An arginine on a strand of the target, long enough to offer both a greasy stem and a charged tip, lay among the residues that this nanobody faced. The target was a DUF2154 domain-containing protein from Veillonella, possibly just one domain of it.

The target sequence: MKNGVPEYDLEINQGDDFYRTIQFSMGDKPFDITDCTFRFGGRYNLSNKKLDFTGQVEVLDSHTIRLHIPNEVTGKLQANTDYKMPKKAYYDVQMIKDGYERRILQGVVNIYAGNAYKVAIDTK

The starting nanobody: QVQLVESGGALVQPGGSLRLSCAASGFTFPILAMRWYRQAPGKEREWVAGMNAGNGYTSYEDSVKGRFTISRDDARNTVYLQMNSLKPEDTAVYYCNVVSNEPYWGQGTQVTVSS

Predicted complex (target, then binder):
């Protein structure tokens, strides 16, 4: 946990759909998110003021969201040419409710290269 | 480029009604939330009403519940604030706020409620 925000690192393969399910609780009890929406996105440099990429957030039920980055987005992410050396990015998830926004999750995104990146100059 | 253009602010008598509009254009990322804020002279900007884009849930600041209604016209990409039973304390500049890849703000429209 950093700055009071839970940390959780993500692993993304370039060109693949990415999914991650997150459940919310307050202490030992589920936390109701029915009236909330969420922003999910990342940046390659923490000094950037704007997100470099965004994902989607689906509310599955009153306590559960699913993060999704479609394959057309992951296919355009920056990645290293060495598939064993992931490119790092930094993401957060912000909860939006009423008149405020609060970061509820953050971490590193490790982005692994796809085969198309190895042979192409222009990543799709 | 993202543009938010508010309109509909006017001078009205107490008990009157107004409908504010916020026309949104130029978004390349999904819109996540649409909100209205207001700022009276010498006061901090305060949240008035909001709508979640995906699930359509709406919420209101306590002093406007039952009097104000936020709505959206997806075909026109426009957010509305219907304000009924207006009171002098509703006098303020009203700002549209749209959250996407980042929050965006309109220029504001003046609402004055005075006898």

Nothing here was measured: models generated the structures, and scoring their interfaces gave the predicted effects on binding. Numbering ran sequentially along each chain, without an antibody scheme.

That arginine was R39. At the start, the binder's L32 rested against it and the target's I96, while binder residues R35 and E102 formed salt bridges with the target's E101 and K50, respectively. Each variant was built on the best design so far, the baseline.

With F to S at position 29, V to I at 99 and E to I at 102, binding probably deteriorated. In CDR1, F29 had leaned on the target's T54, and in CDR3, V99 had grazed R39, I96 and E101. Isoleucine at 102 could not keep the salt bridge to K50, a plausible cost, but the variant had no reliable placement from which to read new contacts.

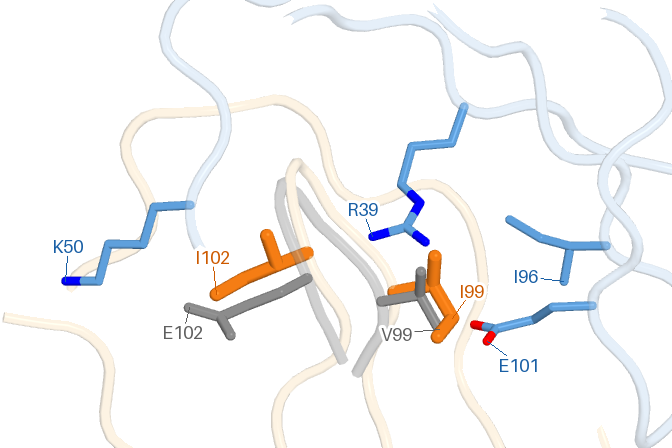
V to I at 99 and E to I at 102 near target R39, K50, I96 and E101, with old side chains gray, new ones orange and target residues blue, as in all close-ups. Only one of the repeated predictions is pictured each time, with dashes for its possible hydrogen bonds; a bond that most other predictions lack is treated as absent in the text.

Y to R at position 57, N to G at 101 and E to R at 102 left the predicted hold looser. Y57, in CDR2, had lain against the target's D35, and the binder's N101 had hydrogen-bonded through backbone to R39. The new arrangement was uncertain, though arginine at 102 may have been repelled by K50.

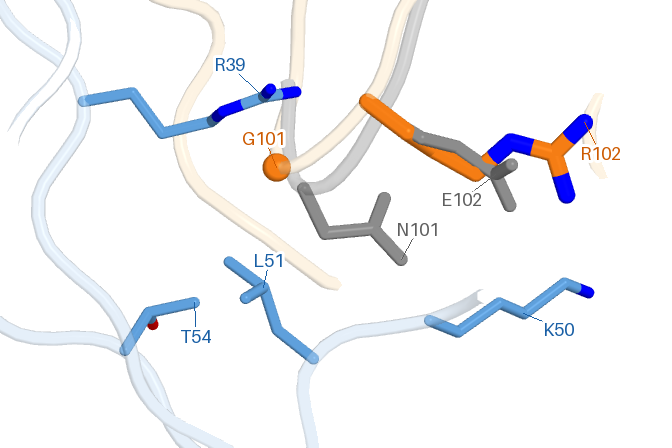
N to G at 101 and E to R at 102, laid onto the earlier pose, with target R39, K50, L51 and T54.

After L to Y at position 32, Y to G at 57 and S to I at 100, the modelled grip was weaker than before. Larger side chains replaced two neighbours of the target's R39, while glycine removed the ring that had covered D35. No dependable structure emerged to separate these effects.

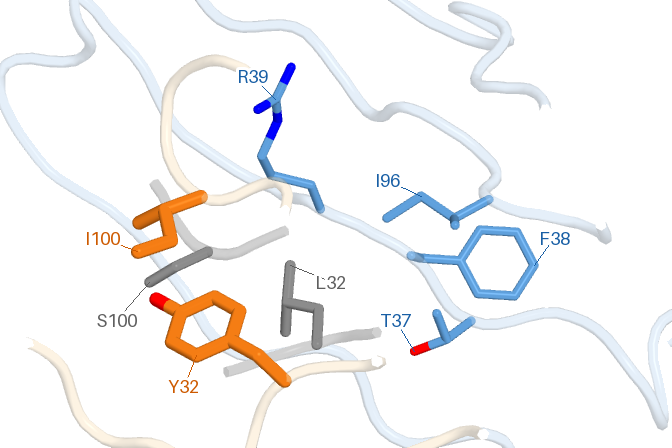
L to Y at 32 and S to I at 100, laid onto the earlier pose, with target T37, F38, R39 and I96.

A to S at position 33, V to L at 99 and S to G at 100 made for a worse predicted binder. The old residues had only brushed the target, A33 at T37 and I96, the others around R39. Such light contacts did not explain the loss.

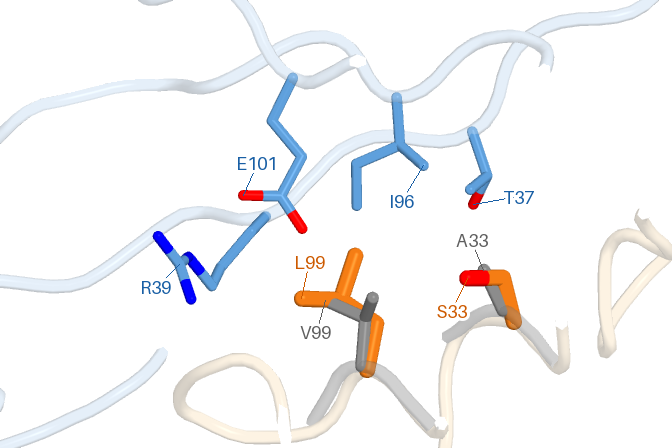
V to L at 99 and A to S at 33, laid onto the earlier pose, with target T37, R39, I96 and E101.

Computed affinity decreased following R to K at position 35, Y to D at 57 and P to V at 103. The binder's R35 had bridged to E101 while hydrogen-bonding to the backbone of D98, a double job that lysine might struggle with. Aspartate at 57 would also have faced the like-charged D35. Both ideas remained inferences, since the complex could not be modelled with confidence.

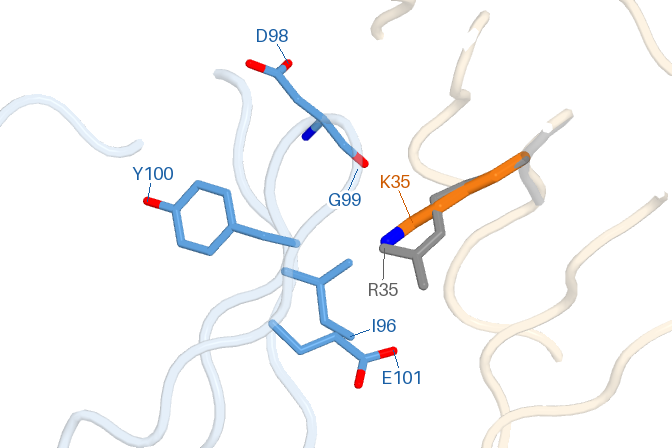
R to K at 35, laid onto the earlier pose, with target I96, D98, G99, Y100 and E101.

With S to L at position 100 and P to Y at 103, binding probably improved. Proline had scarcely reached the target's R39 and E101, whereas tyrosine lay against E101 and hydrogen-bonded to Q94. L100 only skimmed R39, as serine had, so the tyrosine seemed the likelier contributor. Although L32 lost contact with I96 and R35 lost its bond to the D98 backbone, this became the baseline.

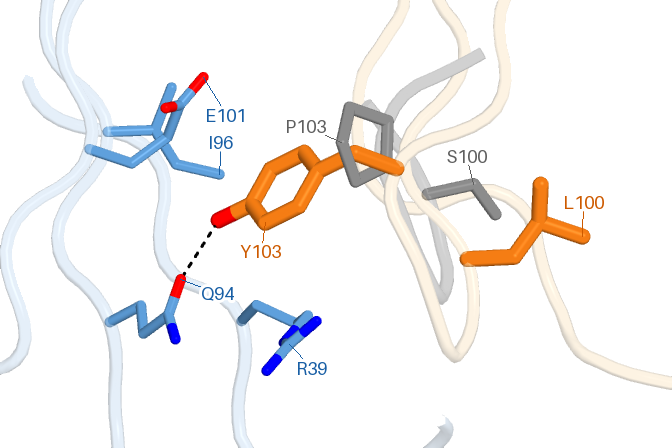
P to Y at 103 and S to L at 100, with target R39, Q94, I96 and E101.

N to Y at position 52, E to D at 102 and Y back to P at 103 left the predicted hold far looser. In CDR2, N52 had nestled against the target's T37 and hydrogen-bonded to it, where a ring might have been too bulky. Proline could not bond to Q94 as tyrosine had. The model found no convincing fit.

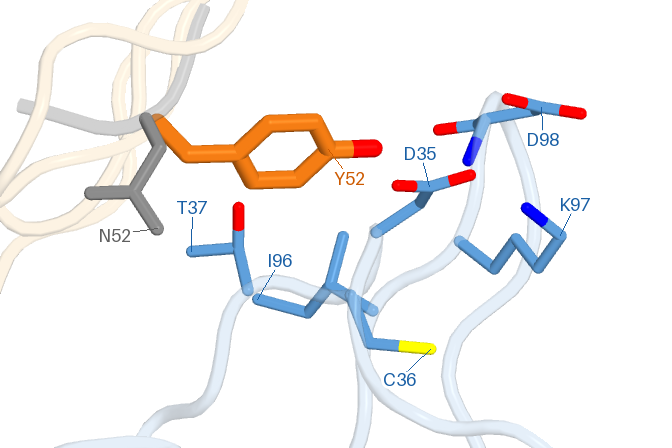
N to Y at 52, laid onto the earlier pose, with target D35, C36, T37, I96, K97 and D98.

With N to Y at position 52, Y to Q at 103 and Y to E at 104, the expected grip was looser than the baseline's. Y104 had merely grazed the target's K50, so disturbing the bonds to T37 and Q94 seemed the more likely cause, though the new contacts were unresolved.

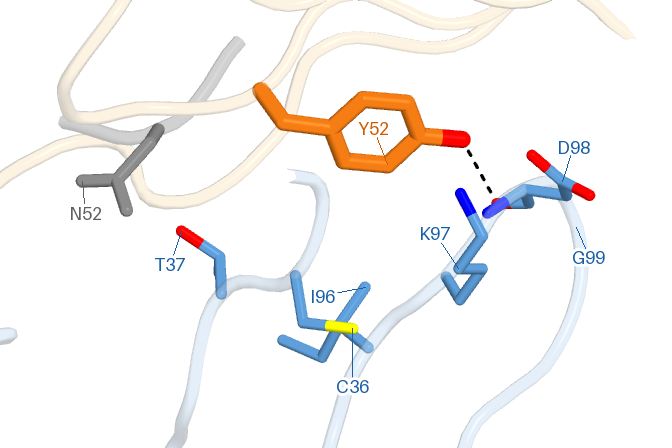
N to Y at 52, with target C36, T37, I96, K97, D98 and G99.

L to Y at position 32, N to S at 52 and V to A at 99 made for a much worse binder in the prediction. V99 had by now settled against the target's R39 and I96. Alanine there and serine opposite T37 might both have fallen short of their partners, but no trustworthy structure confirmed it.

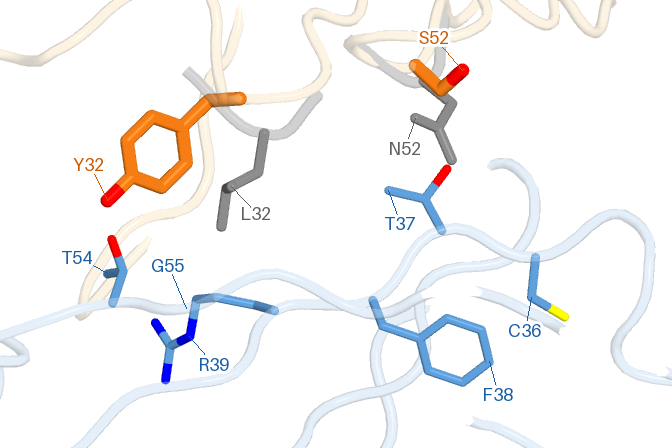
L to Y at 32 and N to S at 52, laid onto the earlier pose, with target C36, T37, F38, R39, T54 and G55.

Predicted affinity fell sharply following L to Y at position 32 and E to D at 102. Leucine had rested on the target's R39 and glutamate on K50. One side chain grew and the other shortened while keeping its charge. The docking became uncertain, and the old contacts did not explain so large a drop.

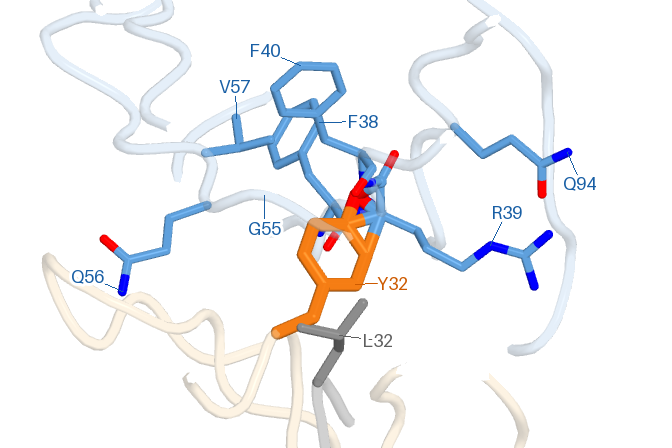
L to Y at 32, with target F38, R39, F40, G55, Q56, V57 and Q94.

With E to D at position 102 and Y to V at 103, binding probably deteriorated greatly. Valine had neither the reach nor the hydroxyl to bond with the target's Q94, which may have mattered more than the shorter acid beside K50. Again the binder's position was in doubt.

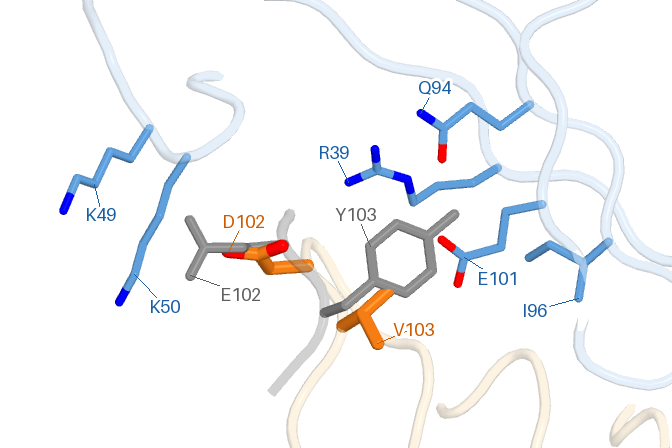
E to D at 102 and Y to V at 103, with target R39, K49, K50, Q94, I96 and E101.

N to R at position 52, S to R at 59 and Y to R at 103 left the computed hold much looser. The old side chains had hydrogen-bonded to the target's T37, D98 and Q94, respectively. Acidic D98 and E101 might have seemed inviting to arginine, but no credible complex formed, perhaps because fit mattered more than charge.

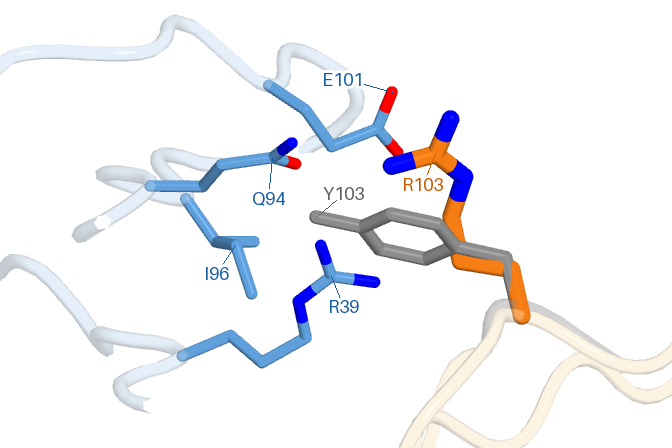
Y to R at 103, laid onto the earlier pose, with target R39, Q94, I96 and E101.

After F to S at position 29, L to Y at 32 and E to D at 102, the predicted grip was far tighter than before. Where leucine had touched R39, Y32 spread across the target's F38, R39 and T54 and hydrogen-bonded to the backbones of F40 and G55. D102 stayed against K50. F29 had covered D52, F53 and T54, whereas serine hardly met T54.

The same mutations at 32 and 102 had fared badly on this very baseline with F29 in place, so the serine made the difference in this combination. Presumably, removing one ring near T54 let the other settle in. All three mutations were carried forward.

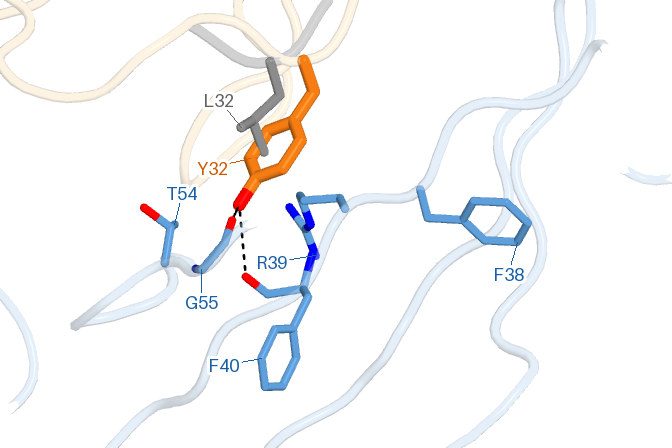
L to Y at 32, with target F38, R39, F40, T54 and G55.

Y to W at position 57 and S to N at 59 made for a better predicted binder. Their partners on the target remained D35 and D98, though tryptophan may have offered D35 a broader face. Nearby, the binder's framework residue Y37 came to rest on G99, and N52 traded a hydrogen bond to the D35 backbone for one to T37. Neither mutation could be credited alone, and both entered the baseline.

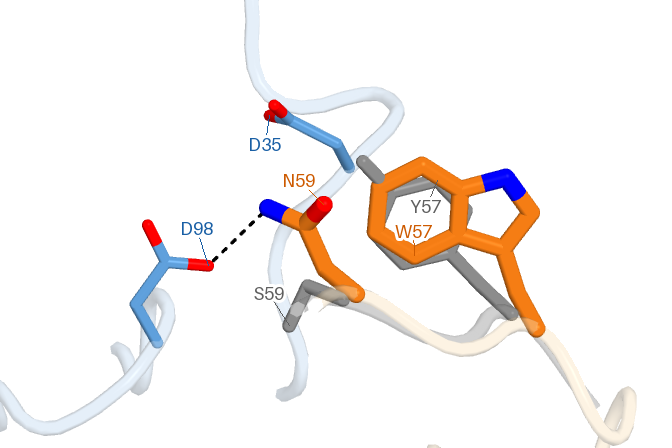
Y to W at 57 and S to N at 59, with target D35 and D98.

Modelled affinity increased following P to I at position 30, N back to S at 59 and L back to S at 100. Proline had made no lasting contact, but I30 lay along the target's T54, G55 and Q56, with a backbone hydrogen bond to T54. S59 kept the bond to D98, and S100 lightly touched R39 and L51, while the binder's N101 lost a bond to the L51 backbone. The new CDR1 contacts were the likeliest source of the gain, and this became the baseline.

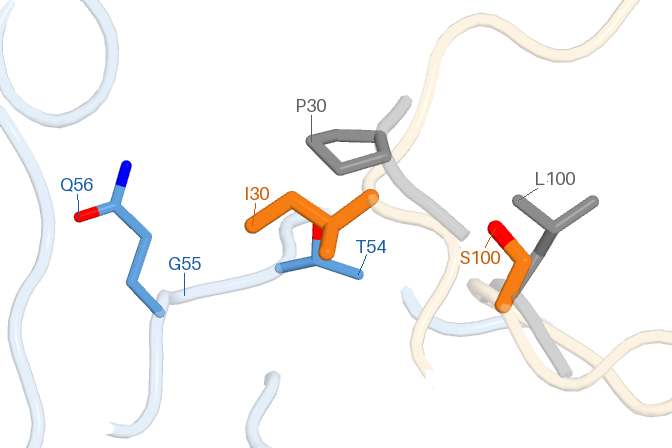
P to I at 30 and L to S at 100, with target T54, G55 and Q56.

With S to T at position 100 and Y to Q at 103, binding probably worsened a great deal. S100 had been peripheral. Glutamine could still form hydrogen bonds but had no ring to lay against the target's E101, a possible reason why no secure fit was found.

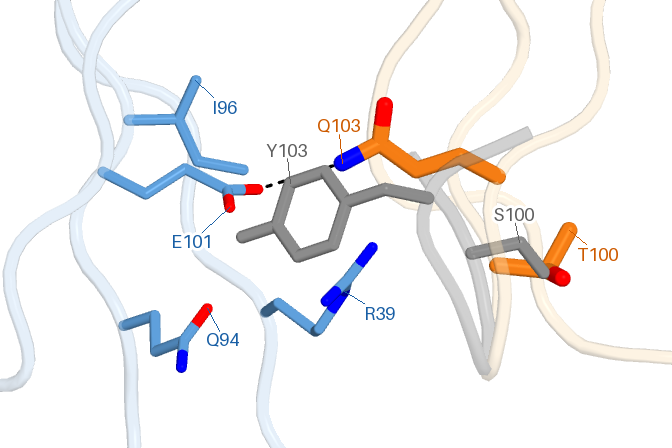
Y to Q at 103 and S to T at 100, with target R39, Q94, I96 and E101.

S to E at position 29, Y to W at 32 and Y to H at 104 left the expected hold far looser. S29 and Y104 had been marginal contacts, at the target's T54 and K50. Tryptophan was bulkier than Y32 and lacked its hydroxyl, so it may have spoiled the bonds to F40 and G55, though its placement was unclear.

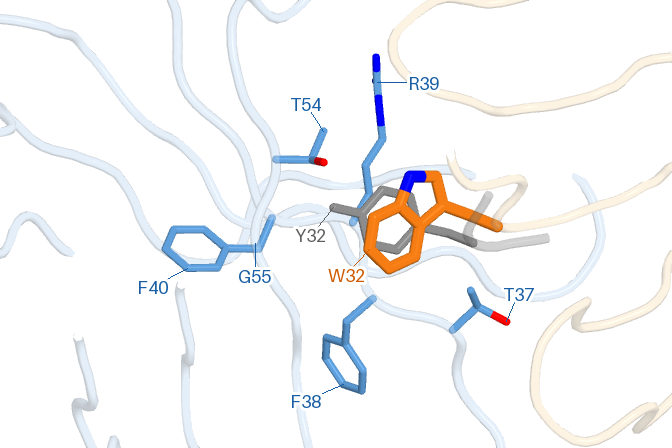
Y to W at 32, with target T37, F38, R39, F40, T54 and G55.

After Y to E at position 32 and Y to L at 103, the computed grip was much weaker than before. Glutamate might have paired with the target's R39 but could hardly replace the ring's broad contact, and leucine could not bond to Q94. With no reliable structure, the loss could not be divided between them.

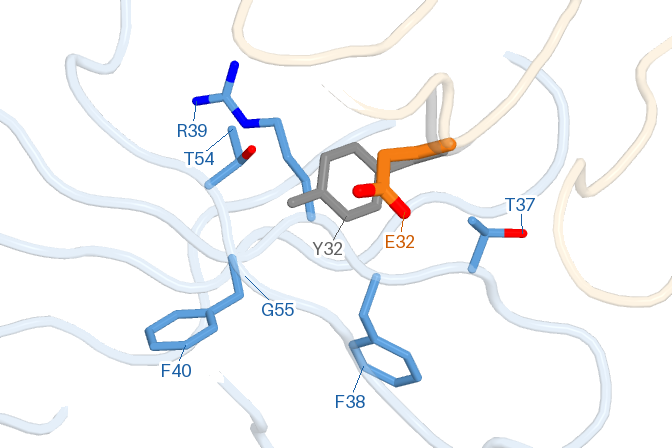
Y to E at 32, laid onto the earlier pose, with target T37, F38, R39, F40, T54 and G55.

The best design overall was therefore the variant that introduced I30. It had a confidently modelled interface and was predicted to bind far better than the start, from which it differed by S29, I30, Y32, W57, D102 and Y103.

Its sequence: QVQLVESGGALVQPGGSLRLSCAASGFTSIIYAMRWYRQAPGKEREWVAGMNAGNGWTSYEDSVKGRFTISRDDARNTVYLQMNSLKPEDTAVYYCNVVSNDYYWGQGTQVTVSS

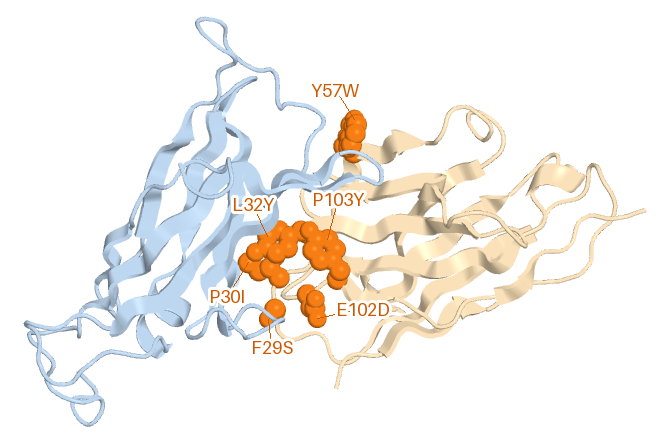
The whole final complex, with the target pale blue, the binder pale orange and side chains that differ from the start as orange spheres.

So what did this target want? In CDR1, the predictions favored tyrosine at 32, lying across the target's R39 and bonding to the F40 and G55 backbones, together with a small residue at 29 and isoleucine at 30 along T54 to Q56. In CDR3, they favored valine at 99 against R39 and I96, an acid at 102 beside K49 and K50, and tyrosine at 103 reaching Q94 and E101. The binder's N101 paired backbone to backbone with L51, and D102 formed a salt bridge with K49.

Around these, the favored design kept R35 for the target's E101, framework Y37 and W47 on the D98–G99 loop, N52 for T37, an aromatic at 57 over D35, and a small hydrogen-bonding residue at 59 for D98. The predictions argued against pairing Y32 with F29, replacing either tyrosine at 32 or 103 once in place, changing N52, or introducing arginines across the interface. Those warnings came from mutations made in groups, so they applied more firmly to the combinations than to any single residue.